Substitutions in a nanobody designed against SdpR

The target is the transcriptional repressor SdpR, from the Terrabacteria group: MATLTKDYGKYALLMKALGDETRAKIFDMLSEGEKCACNILEEFNITQPTLSYHMKILCESGLVNSRRDGVWTKYSINKESLDTIKIFFDDINMRFGK

The starting nanobody, numbered sequentially along its chain, is: QVQLVESGGGLVQPGGSLRLSCAASGISIDDAFAGWYRQAPGKQRELVARSLFGVITEYADSVKGRFTISRDNDKSTVYLQMNSLKPEDTAVYYCNIEGLGSYSEDVIDSWGQGTQVTVSS

Predicted structure:
Amino acid sequence: MATLTKDYGKYALLMKALGDETRAKIFDMLSEGEKCACNILEEFNITQPTLSYHMKILCESGLVNSRRDGVWTKYSINKESLDTIKIFFDDINMRFGK
Amino acid sequence: QVQLVESGGGLVQPGGSLRLSCAASGISIDDAFAGWYRQAPGKQRELVARSLFGVITEYADSVKGRFTISRDNDKSTVYLQMNSLKPEDTAVYYCNIEGLGSYSEDVIDSWGQGTQVTVSS
């Protein structure tokens, strides 16, 4: 690894996607495993259009994967994207901590 | 409440350039999907360009390399720079913003009234 190129645009995108109270709570809920839109909608007391808006942001950012299962859309955490954020912060913390 | 004001359309010769602007009020563009669509006579409205946070961008194949979507969050304005214009780019261009209202947590899917772009000799 002769040169490490940090992708600050990707870091910023992922952090902006999580930088909302509702999206942070949804992302945390998905730590329990894959959920359908119906399960998420029931737990957050939000409208379906509002959920759809938040899920589009999470999915297009790469934080959340979606798949169609019949008439239902199911969502799960994208581990690679989560790891990207974790590694970014771990690197900063290691250098800051001396 | 929500208002999208488009400007910058007009008549231009092939090979020319135009810059479209969409000034938004009553809706935040910071977290919004912002895009430009176009509709030629007798055709359905089609996506031209779309962005999220200014970092995820999508372009129609027919405009790649010629058109650039951008935004200025401080001015609540979305732009479409159109270069190397061709007669087939002639259409009414619509700004679309899907986001949360400035004083509401309700999702709002807003469209401008459109601005005419005509590319002709």

All structures here are computed, and every verdict on binding is a prediction drawn from a modelled interface, not a measurement.

Do D31→E, F53→V and E98→W give the target a stronger predicted partner than the starting design, our first reference? Binder D31, in CDR1, forms a salt bridge with target R23 and a backbone hydrogen bond with target Y53. Binder F53, in CDR2, rests against target L13, K16, A17 and I57, and binder E98, in CDR3, pairs with target K56.

No, a far weaker one is predicted, and the reference stays. The variant has no reliable placement on the target. Shrinking an aromatic side chain and removing a charge pair are both plausible causes, but the substitutions cannot be judged separately.

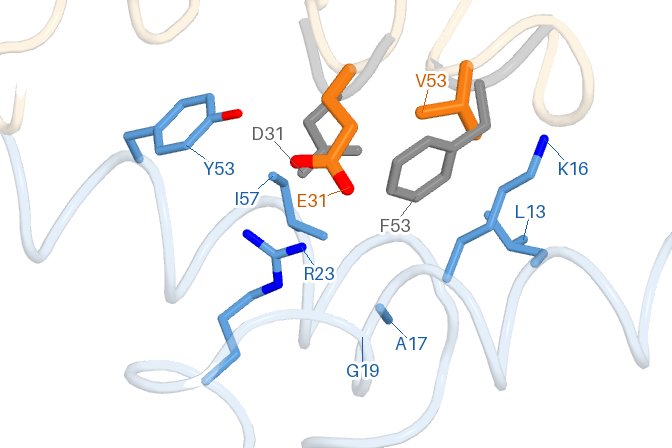
Binder F53→V and D31→E near target L13, K16, A17, R23, Y53 and I57, with old side chains gray, new ones orange and target residues blue. Dashes in these pictures mark polar contacts in a single prediction; the text counts only contacts that most of the models share.

If D106→E is made in CDR3, is the predicted binder stronger or weaker? The aspartate only grazes target T50.

Stronger, and this variant becomes the reference. E106 hydrogen bonds to target T47 and T50 and also leans against T47. Glutamate carries the same charge one carbon farther out, which probably brings it within reach of the threonine hydroxyls.

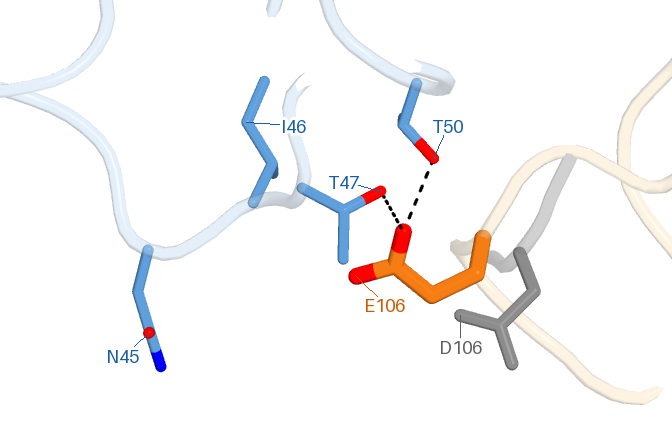
Binder D106→E near target N45, I46, T47 and T50.

Would a variant with F53→S, E98→S and L100→Y be preferred over the reference? Binder F53 covers the patch around target L13 and I57, E98 pairs with target K56, and both E98 and the CDR3 residue L100 lie against target Y53.

No, the reference is predicted to bind far better, and the variant finds no dependable pose. Serine can supply neither a broad nonpolar face nor a negative charge, which may explain the loss. The tyrosine's share is unknown.

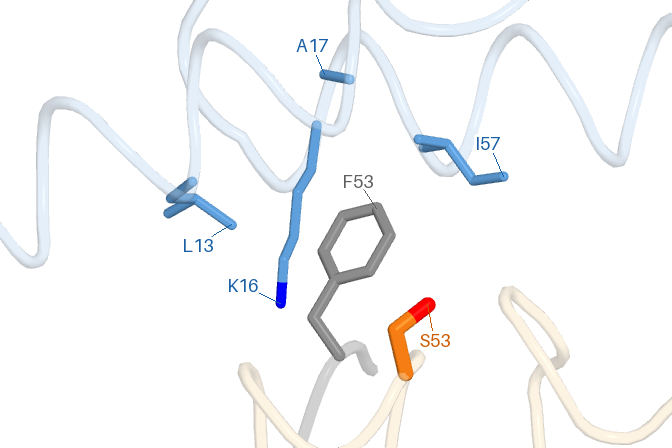
Binder F53→S near target L13, K16, A17 and I57.

Do V55→I in CDR2 and I108→V in CDR3 improve predicted recognition of the target? Neither old residue holds a steady contact in the current reference, although V55 touches target L13 in the starting model.

Yes, predicted recognition improves, and both substitutions are carried forward. I55 settles against target A12, L13 and K16, while V108 makes no lasting contact. Isoleucine's extra carbon plausibly fills space along this helix, including beside the lysine's nonpolar stem, though neither substitution is tested alone.

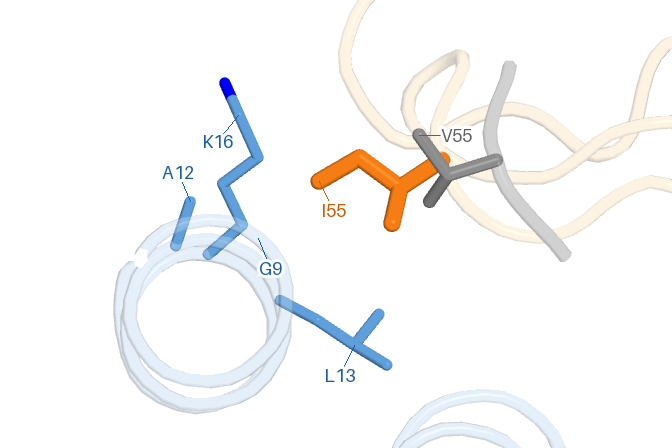
Binder V55→I near target G9, A12, L13 and K16.

Does S28→T in CDR1 give the target a stronger predicted partner? The serine has no regular contact with the target.

No, an equivalent one is predicted, so the reference keeps S28. Threonine also stays clear of the target, and its added methyl group presumably has nothing to cover.

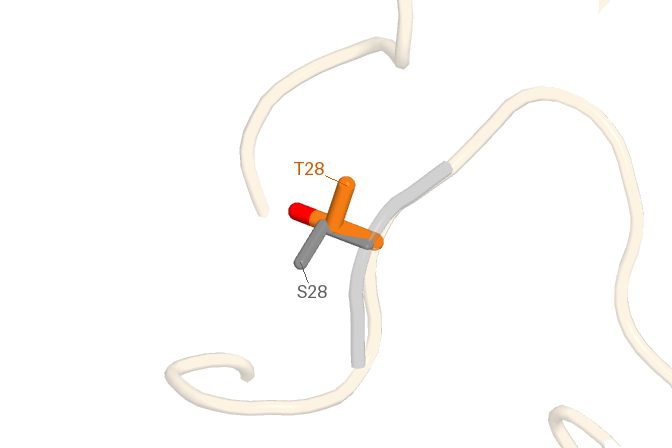
Binder S28→T, with no target residue close enough to be drawn.

With A32→L, F33→L and L100→F, would you expect a stronger or weaker binder? In CDR1, A32 brushes target Y53, and F33 spans target Y53, K56, I57 and E60. Binder L100 rests on target Y53.

Far weaker, by prediction, and the reference stands. L32 still only brushes target Y53 and F100 lies against it, but L33 retains just target E60. Binder L52 gains contact with target L13, E60 and S61, while binder D31 loses its bridge to R23 and I55 loses K16. Leucine may be too small to replace the ring at 33, letting the interface shift, though the other substitutions could contribute.

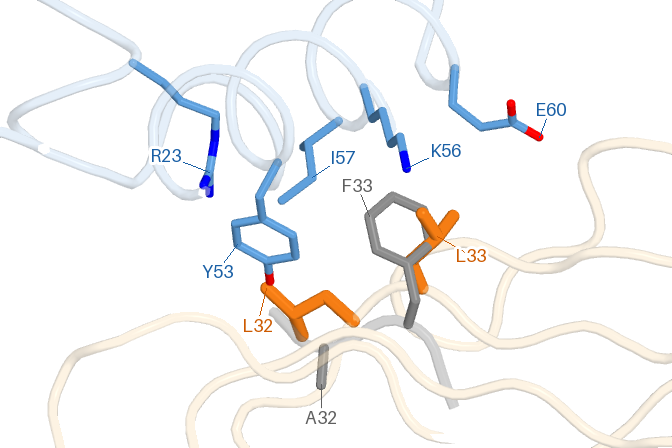
Binder F33→L and A32→L near target R23, Y53, K56, I57 and E60.

Would the variant carrying G99→D, L100→F and E106→P, all in CDR3, be preferred for engaging the target? G99 skims target Y53 and L100 presses against it. E106 hydrogen bonds to target T47, including its backbone, and to T50.

No, the reference is expected to bind far better, and no trustworthy pose emerges for the variant. Proline cannot make the glutamate's hydrogen bonds, and replacing a glycine while adding a proline restricts the loop's shape. Either effect could matter, as could the bulkier residue at 100.

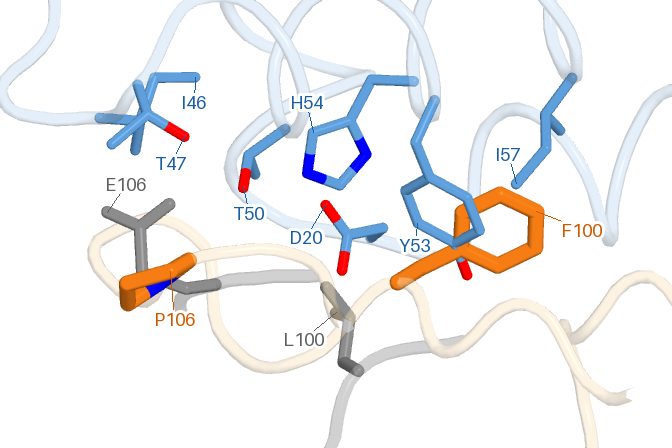
Binder E106→P and L100→F, with the variant laid onto the reference pose, near target D20, T47, T50, Y53 and H54.

Does L100→E on its own improve predicted recognition? The leucine sits against the ring of target Y53.

No, predicted recognition worsens, and the leucine stays. E100 still reaches target Y53 but puts a negative charge close to target D20. Binder E106 also loses its packing and backbone hydrogen bond with target T47. Repulsion probably unsettles CDR3, and this single substitution suggests that an acid suits the site less well than leucine.

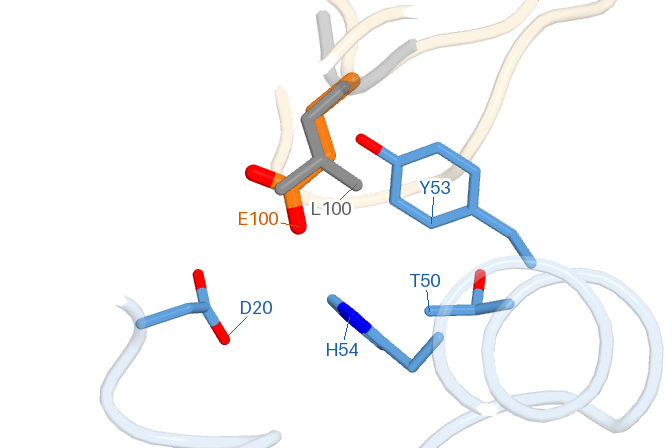
Binder L100→E near target D20, T50, Y53 and H54.

Do F33→D, L52→K and F53→L give the target a stronger predicted partner? Binder F33 lies along the target helix from Y53 to E60, L52 in CDR2 touches target I57, and binder F53 covers target L13, K16, A17 and I57.

No, a far weaker one is predicted, and the reference is unchanged. D33 bridges to target K56 and K52 to target E60, while L53 keeps I57 and makes a backbone hydrogen bond with K16. However, binder R50 and I56 both lose target E60, and E106 loses its bond to the T47 backbone. The new charge pairs apparently cannot repay the lost nonpolar contact, perhaps because water competes for exposed charges.

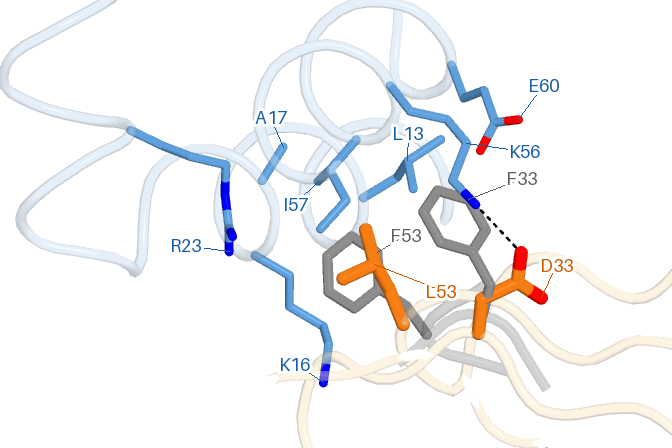
Binder F53→L and F33→D near target L13, K16, A17, R23, K56, I57 and E60.

If S28→T is combined with E58→N in CDR2, is the predicted binder stronger or weaker? Neither old residue engages the target consistently.

Neither; predicted binding is comparable, and the reference is kept. The new side chains also stay out of the interface. Since S28→T alone is neutral, the charge at 58 seems to matter little here.

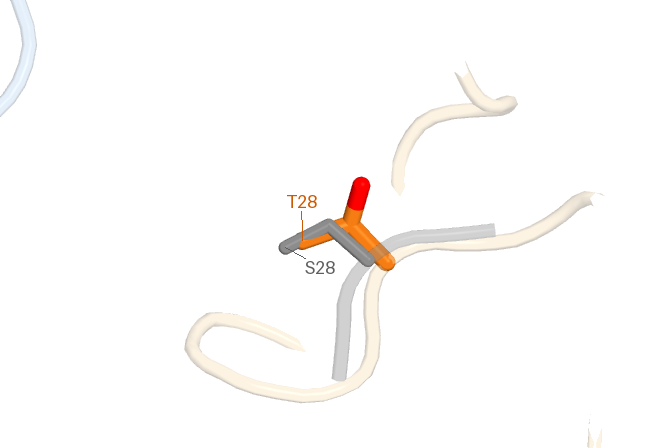
Binder S28→T, with no target residue near enough to show.

Would a variant with D31→N, R50→N and L100→T be preferred over the reference? Binder D31 pairs with target R23, lies near target D20 and makes a backbone hydrogen bond with target Y53. Binder R50, in CDR2, pairs with target E60, and L100 rests on target Y53.

No, the reference is predicted to bind far better. N31 keeps the backbone bond, but the bridges to target R23 and E60 disappear, and T100 hardly reaches target Y53. Removing the like charge beside D20 does not appear to offset these combined losses.

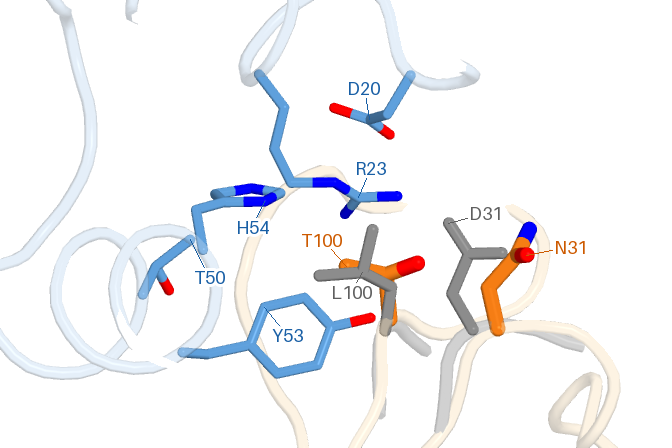
Binder D31→N and L100→T near target D20, R23, T50, Y53 and H54.

Do F33→L, I55→P and L100→S improve predicted recognition? Binder F33 meets target Y53, K56, I57 and E60, I55 meets target A12, L13 and K16, and L100 meets target Y53.

No, predicted recognition worsens sharply, and the variant is set aside without a credible pose. Each substitution trims a nonpolar side chain in a different CDR, so several supports probably weaken at once. Proline may also distort CDR2.

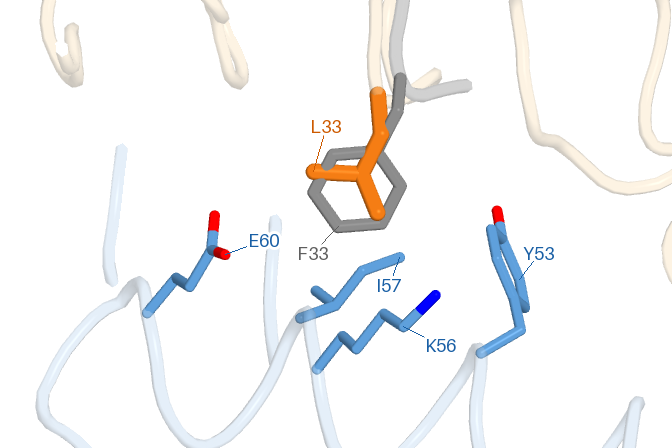
Binder F33→L near target Y53, K56, I57 and E60.

Do D31→M and L100→S give the target a stronger predicted partner? Both old residues contact target Y53, and D31 also bridges to target R23.

No, a weaker one is predicted, so the reference holds. M31 has no steady contact, and S100 only skims target Y53. Binder A32 moves against target Y53 and I57, and L52 against L13. Meanwhile binder F53 loses target L13, I56 loses E60, and E106 loses its bond to the T47 backbone. The binder seems to resettle, with new contacts that only partly make up for the old.

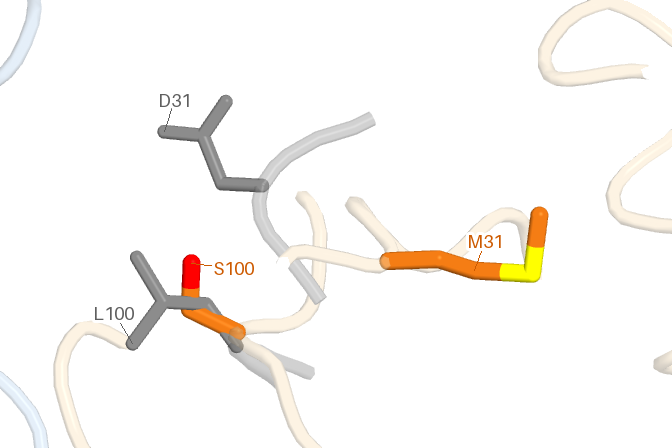
Binder D31→M and L100→S, with the old binder laid onto the new pose and no target residue close enough to be drawn.

If D31→E and I55→Q are made, is the predicted binder stronger or weaker? Binder D31 pairs with target R23 near D20, and I55 nestles against target A12, L13 and K16.

Far weaker, by prediction, and neither substitution is kept. E31 retains the backbone bond to target Y53 but loses the salt bridge despite having the same charge. Q55 touches target G9 and L13 instead of A12 and K16. Binder R50 and T57 gain contacts with target E60, and L52 with L13, but binder I56 loses both, and E98 leaves target Y53. Aspartate's shorter reach may suit R23 better, and a polar amide may suit the L13 patch poorly, but the effects are not separated.

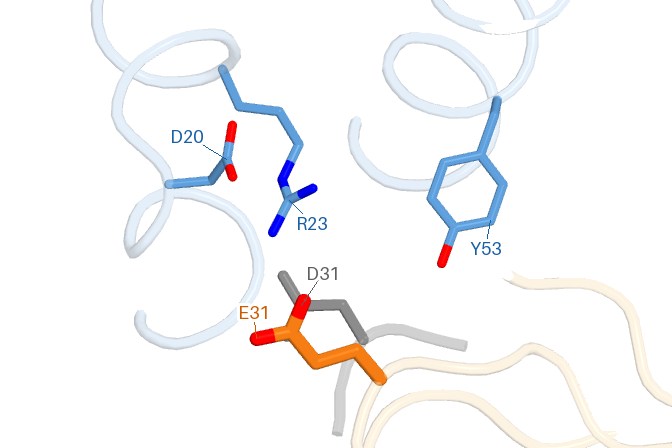
Binder D31→E near target D20, R23 and Y53.

Would the G101→S variant be preferred for engaging the target? This CDR3 glycine makes no steady contact.

No; neither design is predicted to bind better, and the glycine stays. The serine does not engage the target either. Binder D31 gains another hydrogen bond to target Y53, apparently too little to change the result.

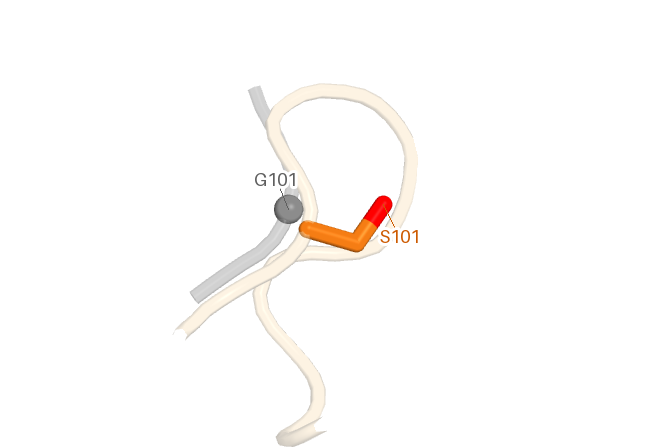
Binder G101→S, with no target residue close enough to be drawn.

Do A34→V, E58→N and E105→G improve predicted recognition? Binder A34 in CDR1 and E58 in CDR2 have no lasting target contact, and E105 in CDR3 lightly touches target I46 and T50.

Yes, predicted recognition improves, and all three are carried forward. V34 and N58 remain off the interface, G105 just brushes target T50, and binder D31 gains a hydrogen bond to target Y53. That bond also appears with G101→S without benefit, so the contacts do not explain the gain. E58→N looked neutral earlier. Valine might firm up the fold, or glycine might let CDR3 relax, but neither is tested alone.

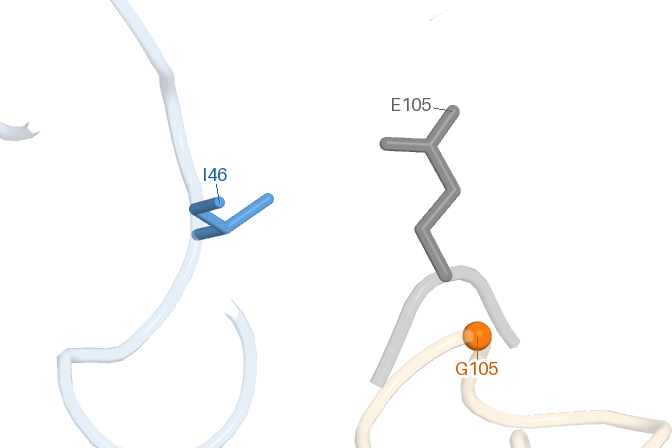
Binder E105→G near target I46.

This variant is the best overall, with a confidently modelled interface and predicted binding far better than at the start. It carries A34→V, V55→I, E58→N, E105→G, D106→E and I108→V.

Its sequence is: QVQLVESGGGLVQPGGSLRLSCAASGISIDDAFVGWYRQAPGKQRELVARSLFGIITNYADSVKGRFTISRDNDKSTVYLQMNSLKPEDTAVYYCNIEGLGSYSGEVVDSWGQGTQVTVSS

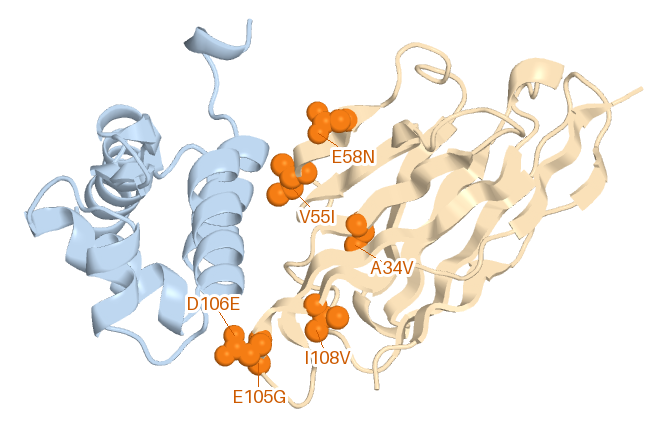
The whole final complex, with the target pale blue, the binder pale orange and side chains that differ from the start as orange spheres.

Against SdpR, the predictions favor broad nonpolar contact with the target's helices. Binder F33 covers target Y53, K56, I57 and E60, and binder F53 covers target L13, K16, A17 and I57. Both appear to need large rings, although they were only replaced alongside other residues. Aliphatic side chains complete the surface: binder L52 meets target I57, I55 and I56 flank target L13, L100 meets target Y53 and H54, and V107 meets target P49, T50 and Y53.

Around this surface, the predictions favor well-placed charges: binder D31 for target R23, R50 for target E60, and E98 for target K56. At binder position 106, glutamate is favored over aspartate, probably because it reaches target T47 and T50. The conservative or polar changes tried at binder positions 28, 58 and 101 matter little by themselves. The predictions argue against an acid at binder position 100 beside target D20, against shrinking the aromatic side chains or trading nonpolar contact for salt bridges, and against combinations that remove the existing charge pairs or put proline at contact positions.